# Fitting a nanobody to a YozE SAM-like protein

A tyrosine on a helix, able both to pack with its ring and to hydrogen-bond with its hydroxyl, is the landmark of this site on the YozE SAM-like domain-containing protein from Virgibacillus. The binder is a nanobody (VHH) with three variable loops, CDR1 to CDR3.

Target sequence: MVIKNSATLSRDYFQSYFKLRMNTLGCSLDEARDQTYEKFFGENEERFGKATYVHFLEAYEEMSEEIDKR

Starting nanobody: QVQLVESGGGLVQPGGSLRLSCAASGSSLILLGSGWYRQAPGKQRELVAHIMDDGATRYADSVKGRFTISRDNAKNTVYLQMNSLKPEDTAVYYCNEYRMSPSSYFGDNVEIYGSWGQGTQVTVSS

Here is the predicted structure of the unmutated complex.
Amino acid sequence: MVIKNSATLSRDYFQSYFKLRMNTLGCSLDEARDQTYEKFFGENEERFGKATYVHFLEAYEEMSEEIDKR
Amino acid sequence: QVQLVESGGGLVQPGGSLRLSCAASGSSLILLGSGWYRQAPGKQRELVAHIMDDGATRYADSVKGRFTISRDNAKNTVYLQMNSLKPEDTAVYYCNEYRMSPSSYFGDNVEIYGSWGQGTQVTVSS
């Protein structure tokens, strides 16, 4: 299946997905990160392109900073 | 927008079983998660069970071991199997789903759509 720009997921996508997992499953941000990594990147970090993996990392870092502010 | 239709509620004796179904229709949105909530008269709506797109689940402590959430993606339907029912389980049961537009994969704005059914009554009484 070939879809234009379909392989790139945004930072906002990953932030929203982390929040959804945390709110509905009651898991921590680190657990959400690990579960999301396994879902999207477990066999290949570049499965959806390098930009997508960078967006995933940026989403985690930004949310981790928000939590560290107490 | 997704339409959700619950079914399977009814009157049952304590110790009985019911299976709730929630069929989703008319959506090309990407499923992120499905859940069941309940609301008894005079109480706040509370989580009963949730299942994420990867199969991860969460249950309220009060229903663990008795209720099982599952999903049939081919039928676009989420189920709640309720066993060993108690009078305290009496409530209106609502399904919900969280979905994302395919375009949200690529845009700067992410839209997650939460949808709720109209509810199905479950009454557990002698």

All structures and effects on binding are computed rather than measured, and reflect how a structure prediction model judges the interface. Each step makes one or two replacements in the template, meaning the best design so far. Numbering is sequential along each chain and follows no antibody scheme.

## 1. D54I and F106K

What happens when the binder's CDR2 aspartate becomes isoleucine and a CDR3 phenylalanine becomes lysine?

The pair scores below the template and is dropped. Both replacements make the net charge more positive, but neither design is placed reliably on the target, so no contact explains the result.

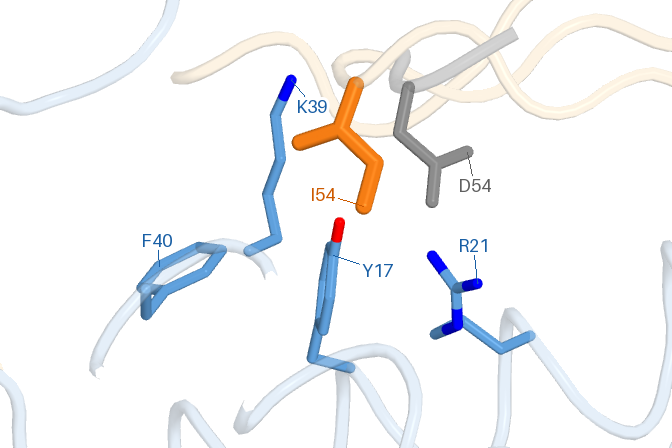
D54I near target Y17, R21, K39 and F40, with the old side chain gray, the new one orange and target residues blue. The close-ups each come from a single predicted structure, whose polar contacts are dashed; the text counts only contacts that most of the models share.

## 2. D54R

How does reversing the charge at binder position 54 fare?

With D54R, predicted affinity decreases. The pose remains uncertain, but this lone replacement suggests that the position prefers a small acid to a long, positive side chain.

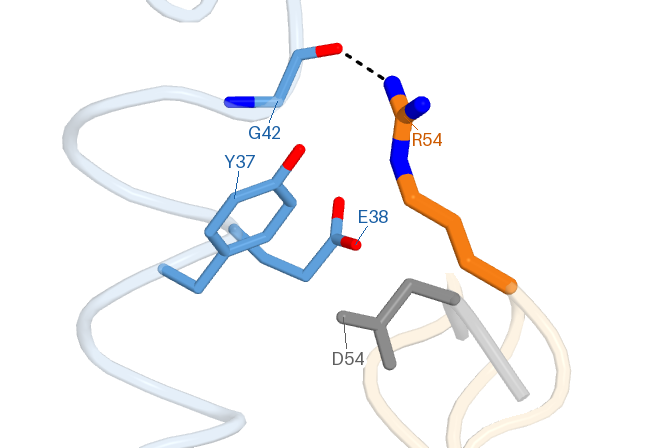
D54R near target Y37, E38 and G42, with the old binder laid onto the new pose.

## 3. Y105N

Does it matter if a CDR3 tyrosine shrinks to asparagine?

Y105N scores about level with the template and is not kept. With no dependable pose before or after, the tie says little about the ring's role.

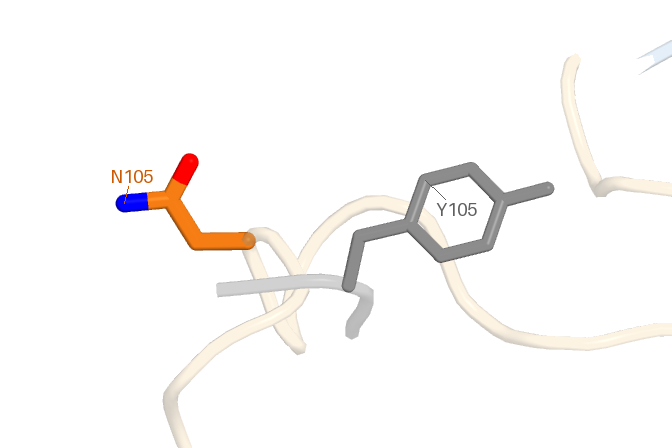
Y105N, with the old binder laid onto the new pose and no target residue close enough to draw.

## 4. D54E and F106L

What follows from a longer acid in CDR2 and a leucine for phenylalanine in CDR3?

Predicted affinity is essentially unchanged, and the template stays. The pose is unresolved, though preserving the charge at 54 and the hydrophobicity at 106 may be why the pair is tolerated.

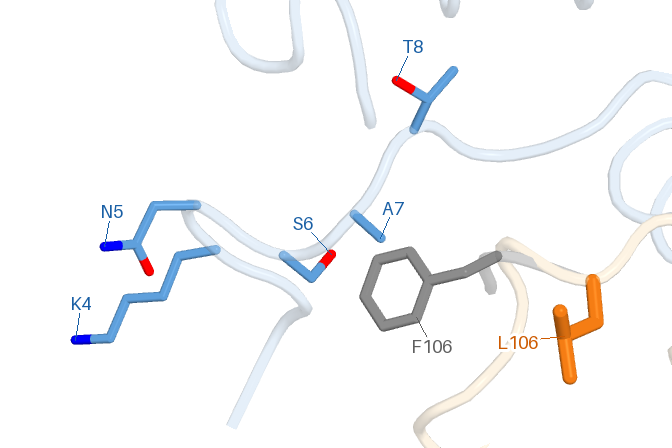
F106L near target K4, N5, S6, A7 and T8.

## 5. T57E and I112G

How does the binder respond to a new glutamate in CDR2 and a glycine for isoleucine in CDR3?

The result is a predicted loss. Glycine removes a hydrophobic side chain and loosens the backbone, but with two replacements and no trustworthy pose, the cause stays open.

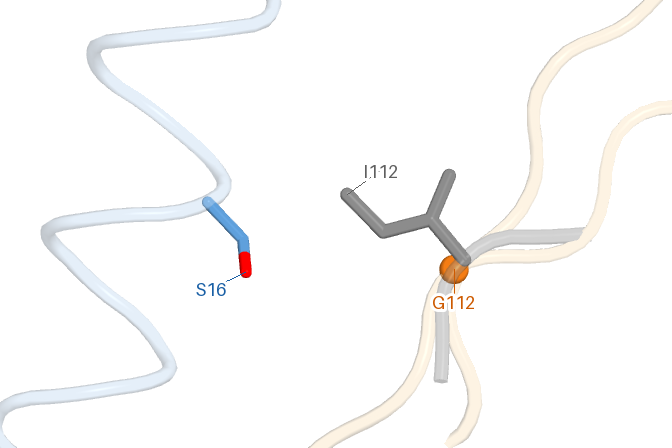
I112G near target S16.

## 6. S104T and F106Y

What do an extra methyl and an extra hydroxyl do for CDR3?

The variant roughly ties with the template in the prediction and is set aside. Both replacements are conservative, and the binder still has no settled position on the target.

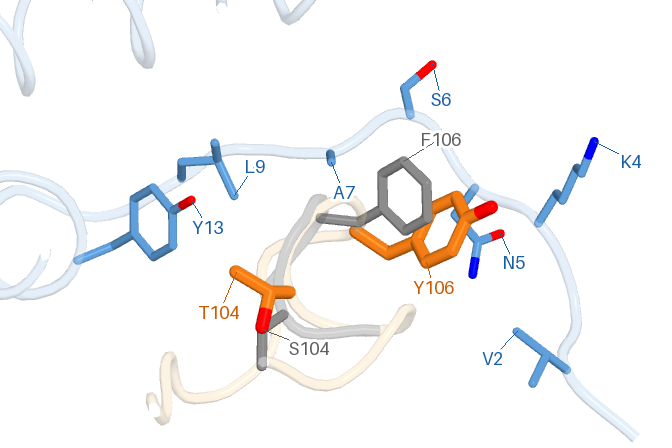
F106Y and S104T near target V2, K4, N5, S6, A7, L9 and Y13, with the old binder laid onto the new pose.

## 7. D54Y

How does an aromatic ring suit binder position 54?

D54Y is inferior by the score. Contacts remain uncertain, but isoleucine, arginine and tyrosine all appear in predicted losses while glutamate appears in a tie, which points to a preference for negative charge.

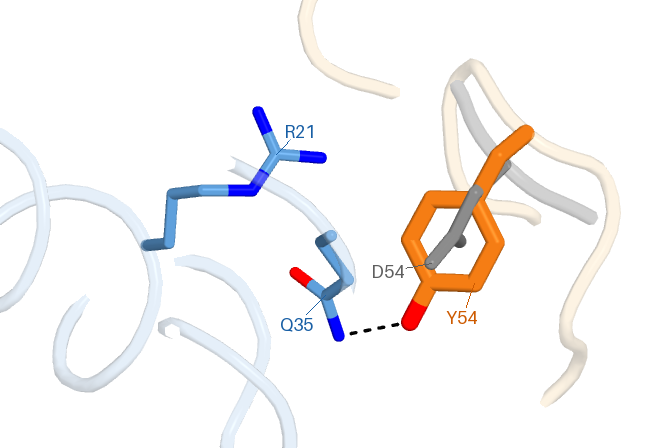
D54Y near target R21 and Q35, with the old binder laid onto the new pose.

## 8. M52W and D108R

What comes of a tryptophan in CDR2 combined with a charge reversal in CDR3?

The prediction hardly moves, so neither is kept. Unlike the template, this variant has readable contacts: binder W52 rests against target Y17, L20, R21 and L25 and hydrogen-bonds to T24, while binder R108 finds no lasting partner. Plausible contacts alone do not guarantee a predicted gain.

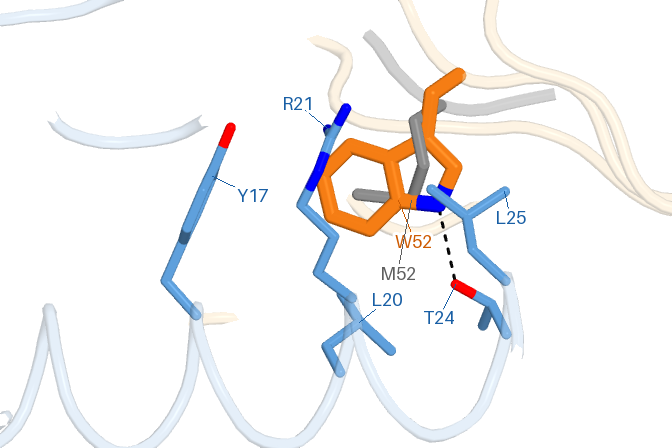
M52W near target Y17, L20, R21, T24 and L25.

## 9. Y98F

What is the effect of removing the hydroxyl from this CDR3 tyrosine?

Y98F scores about the same, leaving the template in place. The hydroxyl seems dispensable in this background, although neither pose is firm enough to show why.

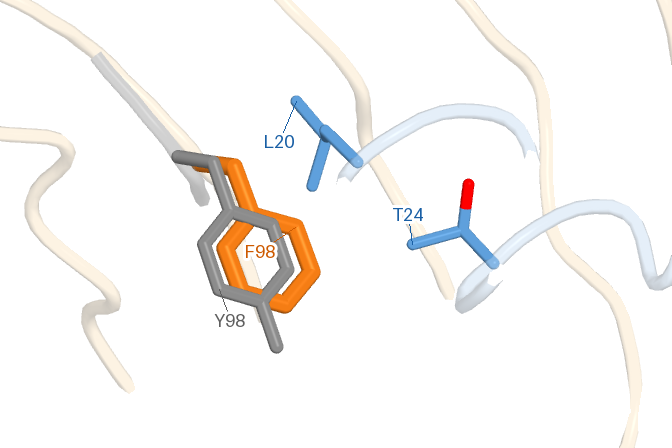
Y98F near target L20 and T24.

## 10. H50T

How does threonine compare with histidine at the start of CDR2?

H50T is neutral in the prediction and is not carried forward. Binder T50 touches target T24 and hydrogen-bonds to its backbone, but the template offers no reliable contacts for comparison.

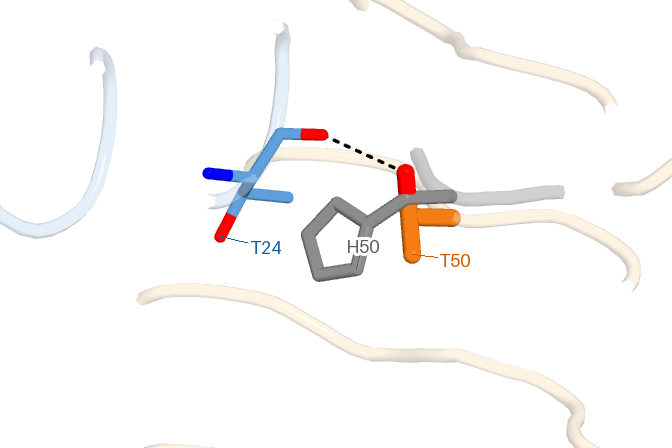
H50T near target T24.

## 11. A56Y

What happens when a small CDR2 alanine grows into tyrosine?

A56Y comes out ahead in the prediction and becomes the template. Where the earlier design has no settled pose, binder Y56 lies against target L25 and Q35. The ring probably reaches surface that a methyl cannot, and tyrosine suits a patch shared by a hydrophobic leucine and a polar glutamine.

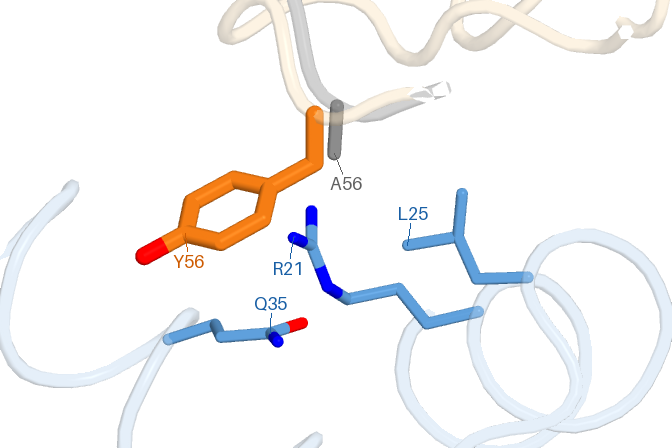
A56Y near target R21, L25 and Q35.

## 12. S104G and G114D

How does CDR3 fare when it gains a glycine at one position and trades another for aspartate?

Predicted affinity increases, and both replacements join the template. Binder S104 has no steady contact, whereas the G104 backbone hydrogen-bonds to target S10. Position 114 makes no lasting contact in either form.

Elsewhere, the backbones of binder Y105 and V110 gain hydrogen bonds to target S10 and S16 respectively, while V110 stops packing against target Y13. Glycine may let the loop bend into a better fit, but this step cannot divide the credit.

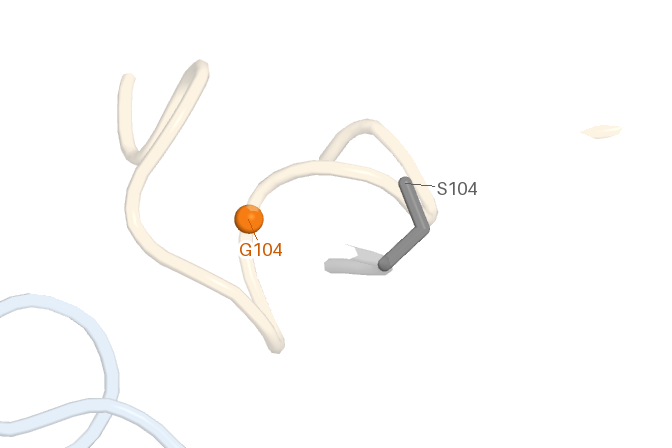
S104G, with the old binder laid onto the new pose and no target residue close enough to draw.

## 13. R58T

What if a long CDR2 arginine becomes a short threonine?

R58T scores far below the template. Both side chains pack against target L25, so the contacts do not explain the drop. Arginine's reach or charge may matter.

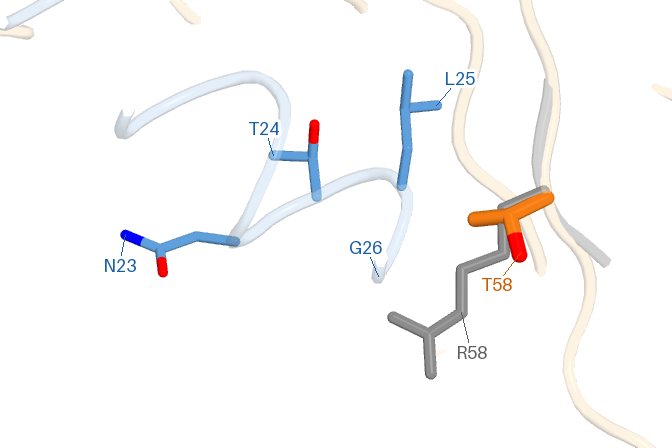
R58T near target N23, T24, L25 and G26.

## 14. Y56L and Y105D

What results from exchanging two binder tyrosines for leucine and aspartate?

The pair brings a large predicted loss. In the template, binder Y56 meets target L25 and Q35, while binder Y105 nestles against target M1, I3, L9 and Y13 and bonds to S10 through its backbone. The variant no longer docks reliably. Aspartate seems a poor match for that mostly hydrophobic patch, though either replacement could contribute.

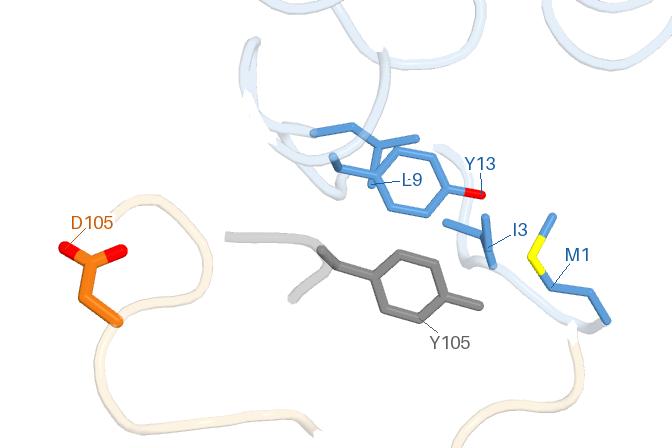
Y105D near target M1, I3, L9 and Y13, with the variant laid onto the earlier design's pose.

## 15. Y56A and V110P

How does the binder do with alanine back at 56 and a proline in CDR3?

It comes out far behind in the prediction. Binder A56 still touches target L25 but loses Q35. Binder P110 keeps valine's packing against target D12 and adds Y13, but the backbone hydrogen bond to S16 disappears, perhaps because proline has no amide hydrogen to donate. Undoing step 11 probably accounts for some of the loss.

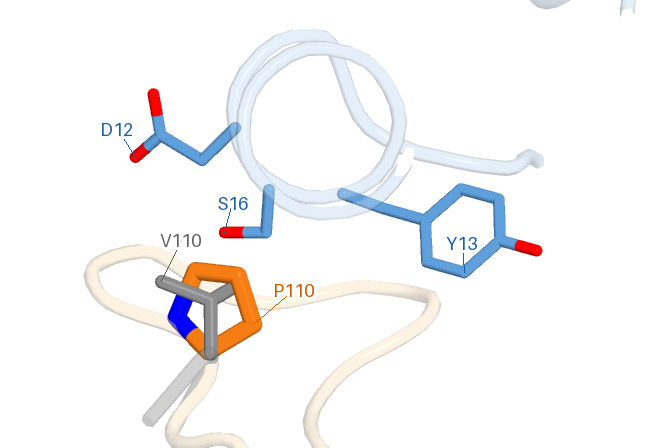
V110P near target D12, Y13 and S16.

## 16. G107S

What does a serine do in place of this CDR3 glycine?

G107S is superior by the score and enters the template. Old and new residues both hydrogen-bond to target S10 through the backbone, so the difference appears to lie nearby. Binder F106 now packs against target A7, T8 and L9, although binder Y105 and V110 give up backbone hydrogen bonds to target S10 and S16 respectively. Serine may steady a loop shape that presents the phenylalanine well.

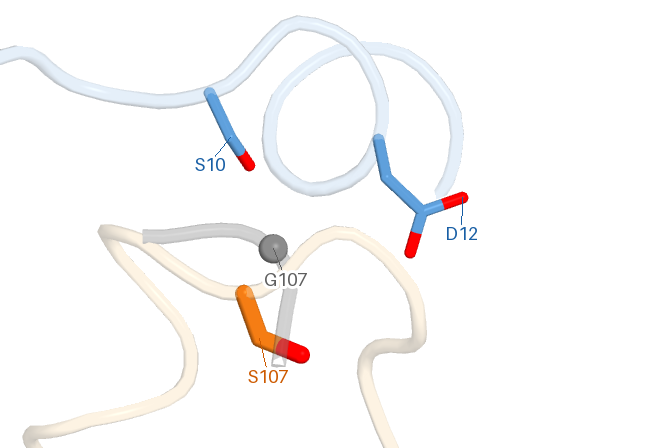
G107S near target S10 and D12.

## 17. D53G

What happens when the binder's aspartate at 53 gives way to glycine?

Predicted affinity decreases sharply with D53G. The aspartate packs against and hydrogen-bonds to target Y17, the landmark tyrosine, and forms a salt bridge with K39. Glycine keeps none of this, which likely explains the loss. Binder V110 also loses a backbone hydrogen bond to target D12. New contacts from binder D54 to target K39 and from binder Y105 to target S10 do not compensate.

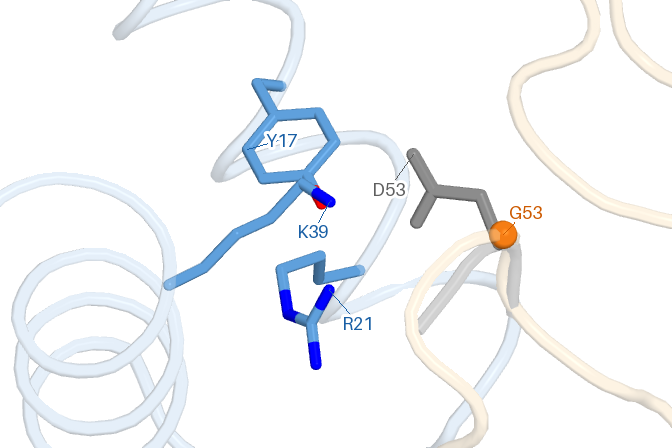
D53G near target Y17, R21 and K39.

## 18. G104S

What follows from restoring serine at binder position 104 while D114 stays?

G104S causes a large predicted loss. In this template, either residue only grazes target S10 and Y13, so direct contacts offer no explanation. Binder V110 loses its backbone hydrogen bond to target D12, while binder H50 gains a hydrogen bond to target T24. This step isolates the glycine from step 12 and suggests that its backbone freedom matters to the loop.

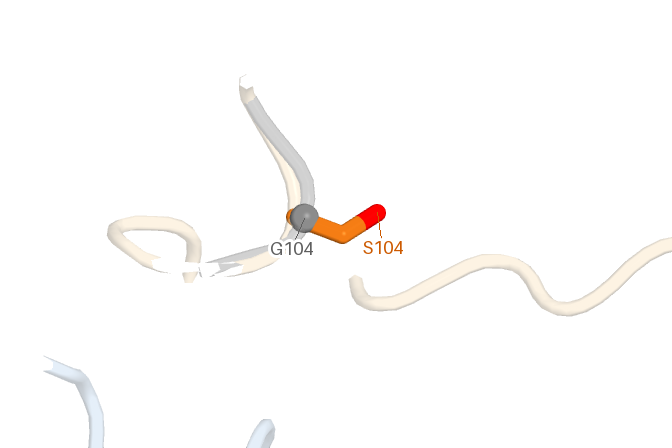
G104S, with no target residue close enough to draw.

## What the predictions favor

The best design is the template from step 16, carrying A56Y, S104G, G107S and G114D. It scores far above the start, and its interface is predicted with confidence.

Final nanobody: QVQLVESGGGLVQPGGSLRLSCAASGSSLILLGSGWYRQAPGKQRELVAHIMDDGYTRYADSVKGRFTISRDNAKNTVYLQMNSLKPEDTAVYYCNEYRMSPSGYFSDNVEIYDSWGQGTQVTVSS

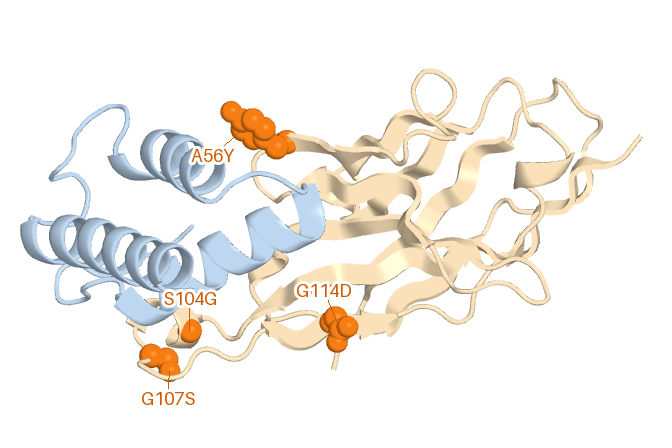
The final complex, with the target pale blue, the binder pale orange and side chains that differ from the start as orange spheres.

In CDR2, the predictions favor acids facing the target's positive charges: D53 pairs with target K39 and bonds to Y17, and D54 pairs with target R21. They also favor tyrosine at 56, against target L25 and Q35, and arginine at 58, against target L25 and G26. Binder L32, H50, M52, Y98, M100 and I112 supply largely hydrophobic or aromatic packing along the target helix from Y13 to L25.

In CDR3, the favored design sets aromatic Y105 and F106 against the target's N-terminal loop, with glycine at 104 and serine at 107 probably shaping the turn. The backbones of Y105 and S107 bond to target S10, and that of V110 to target D12. Binder D114 has no demonstrated benefit of its own.

Single replacements argue against removing the acid at 53 or 54, shortening R58 to threonine, or returning serine to 104. With less certainty, paired replacements warn against aspartate at 105, proline at 110 and glycine at 112.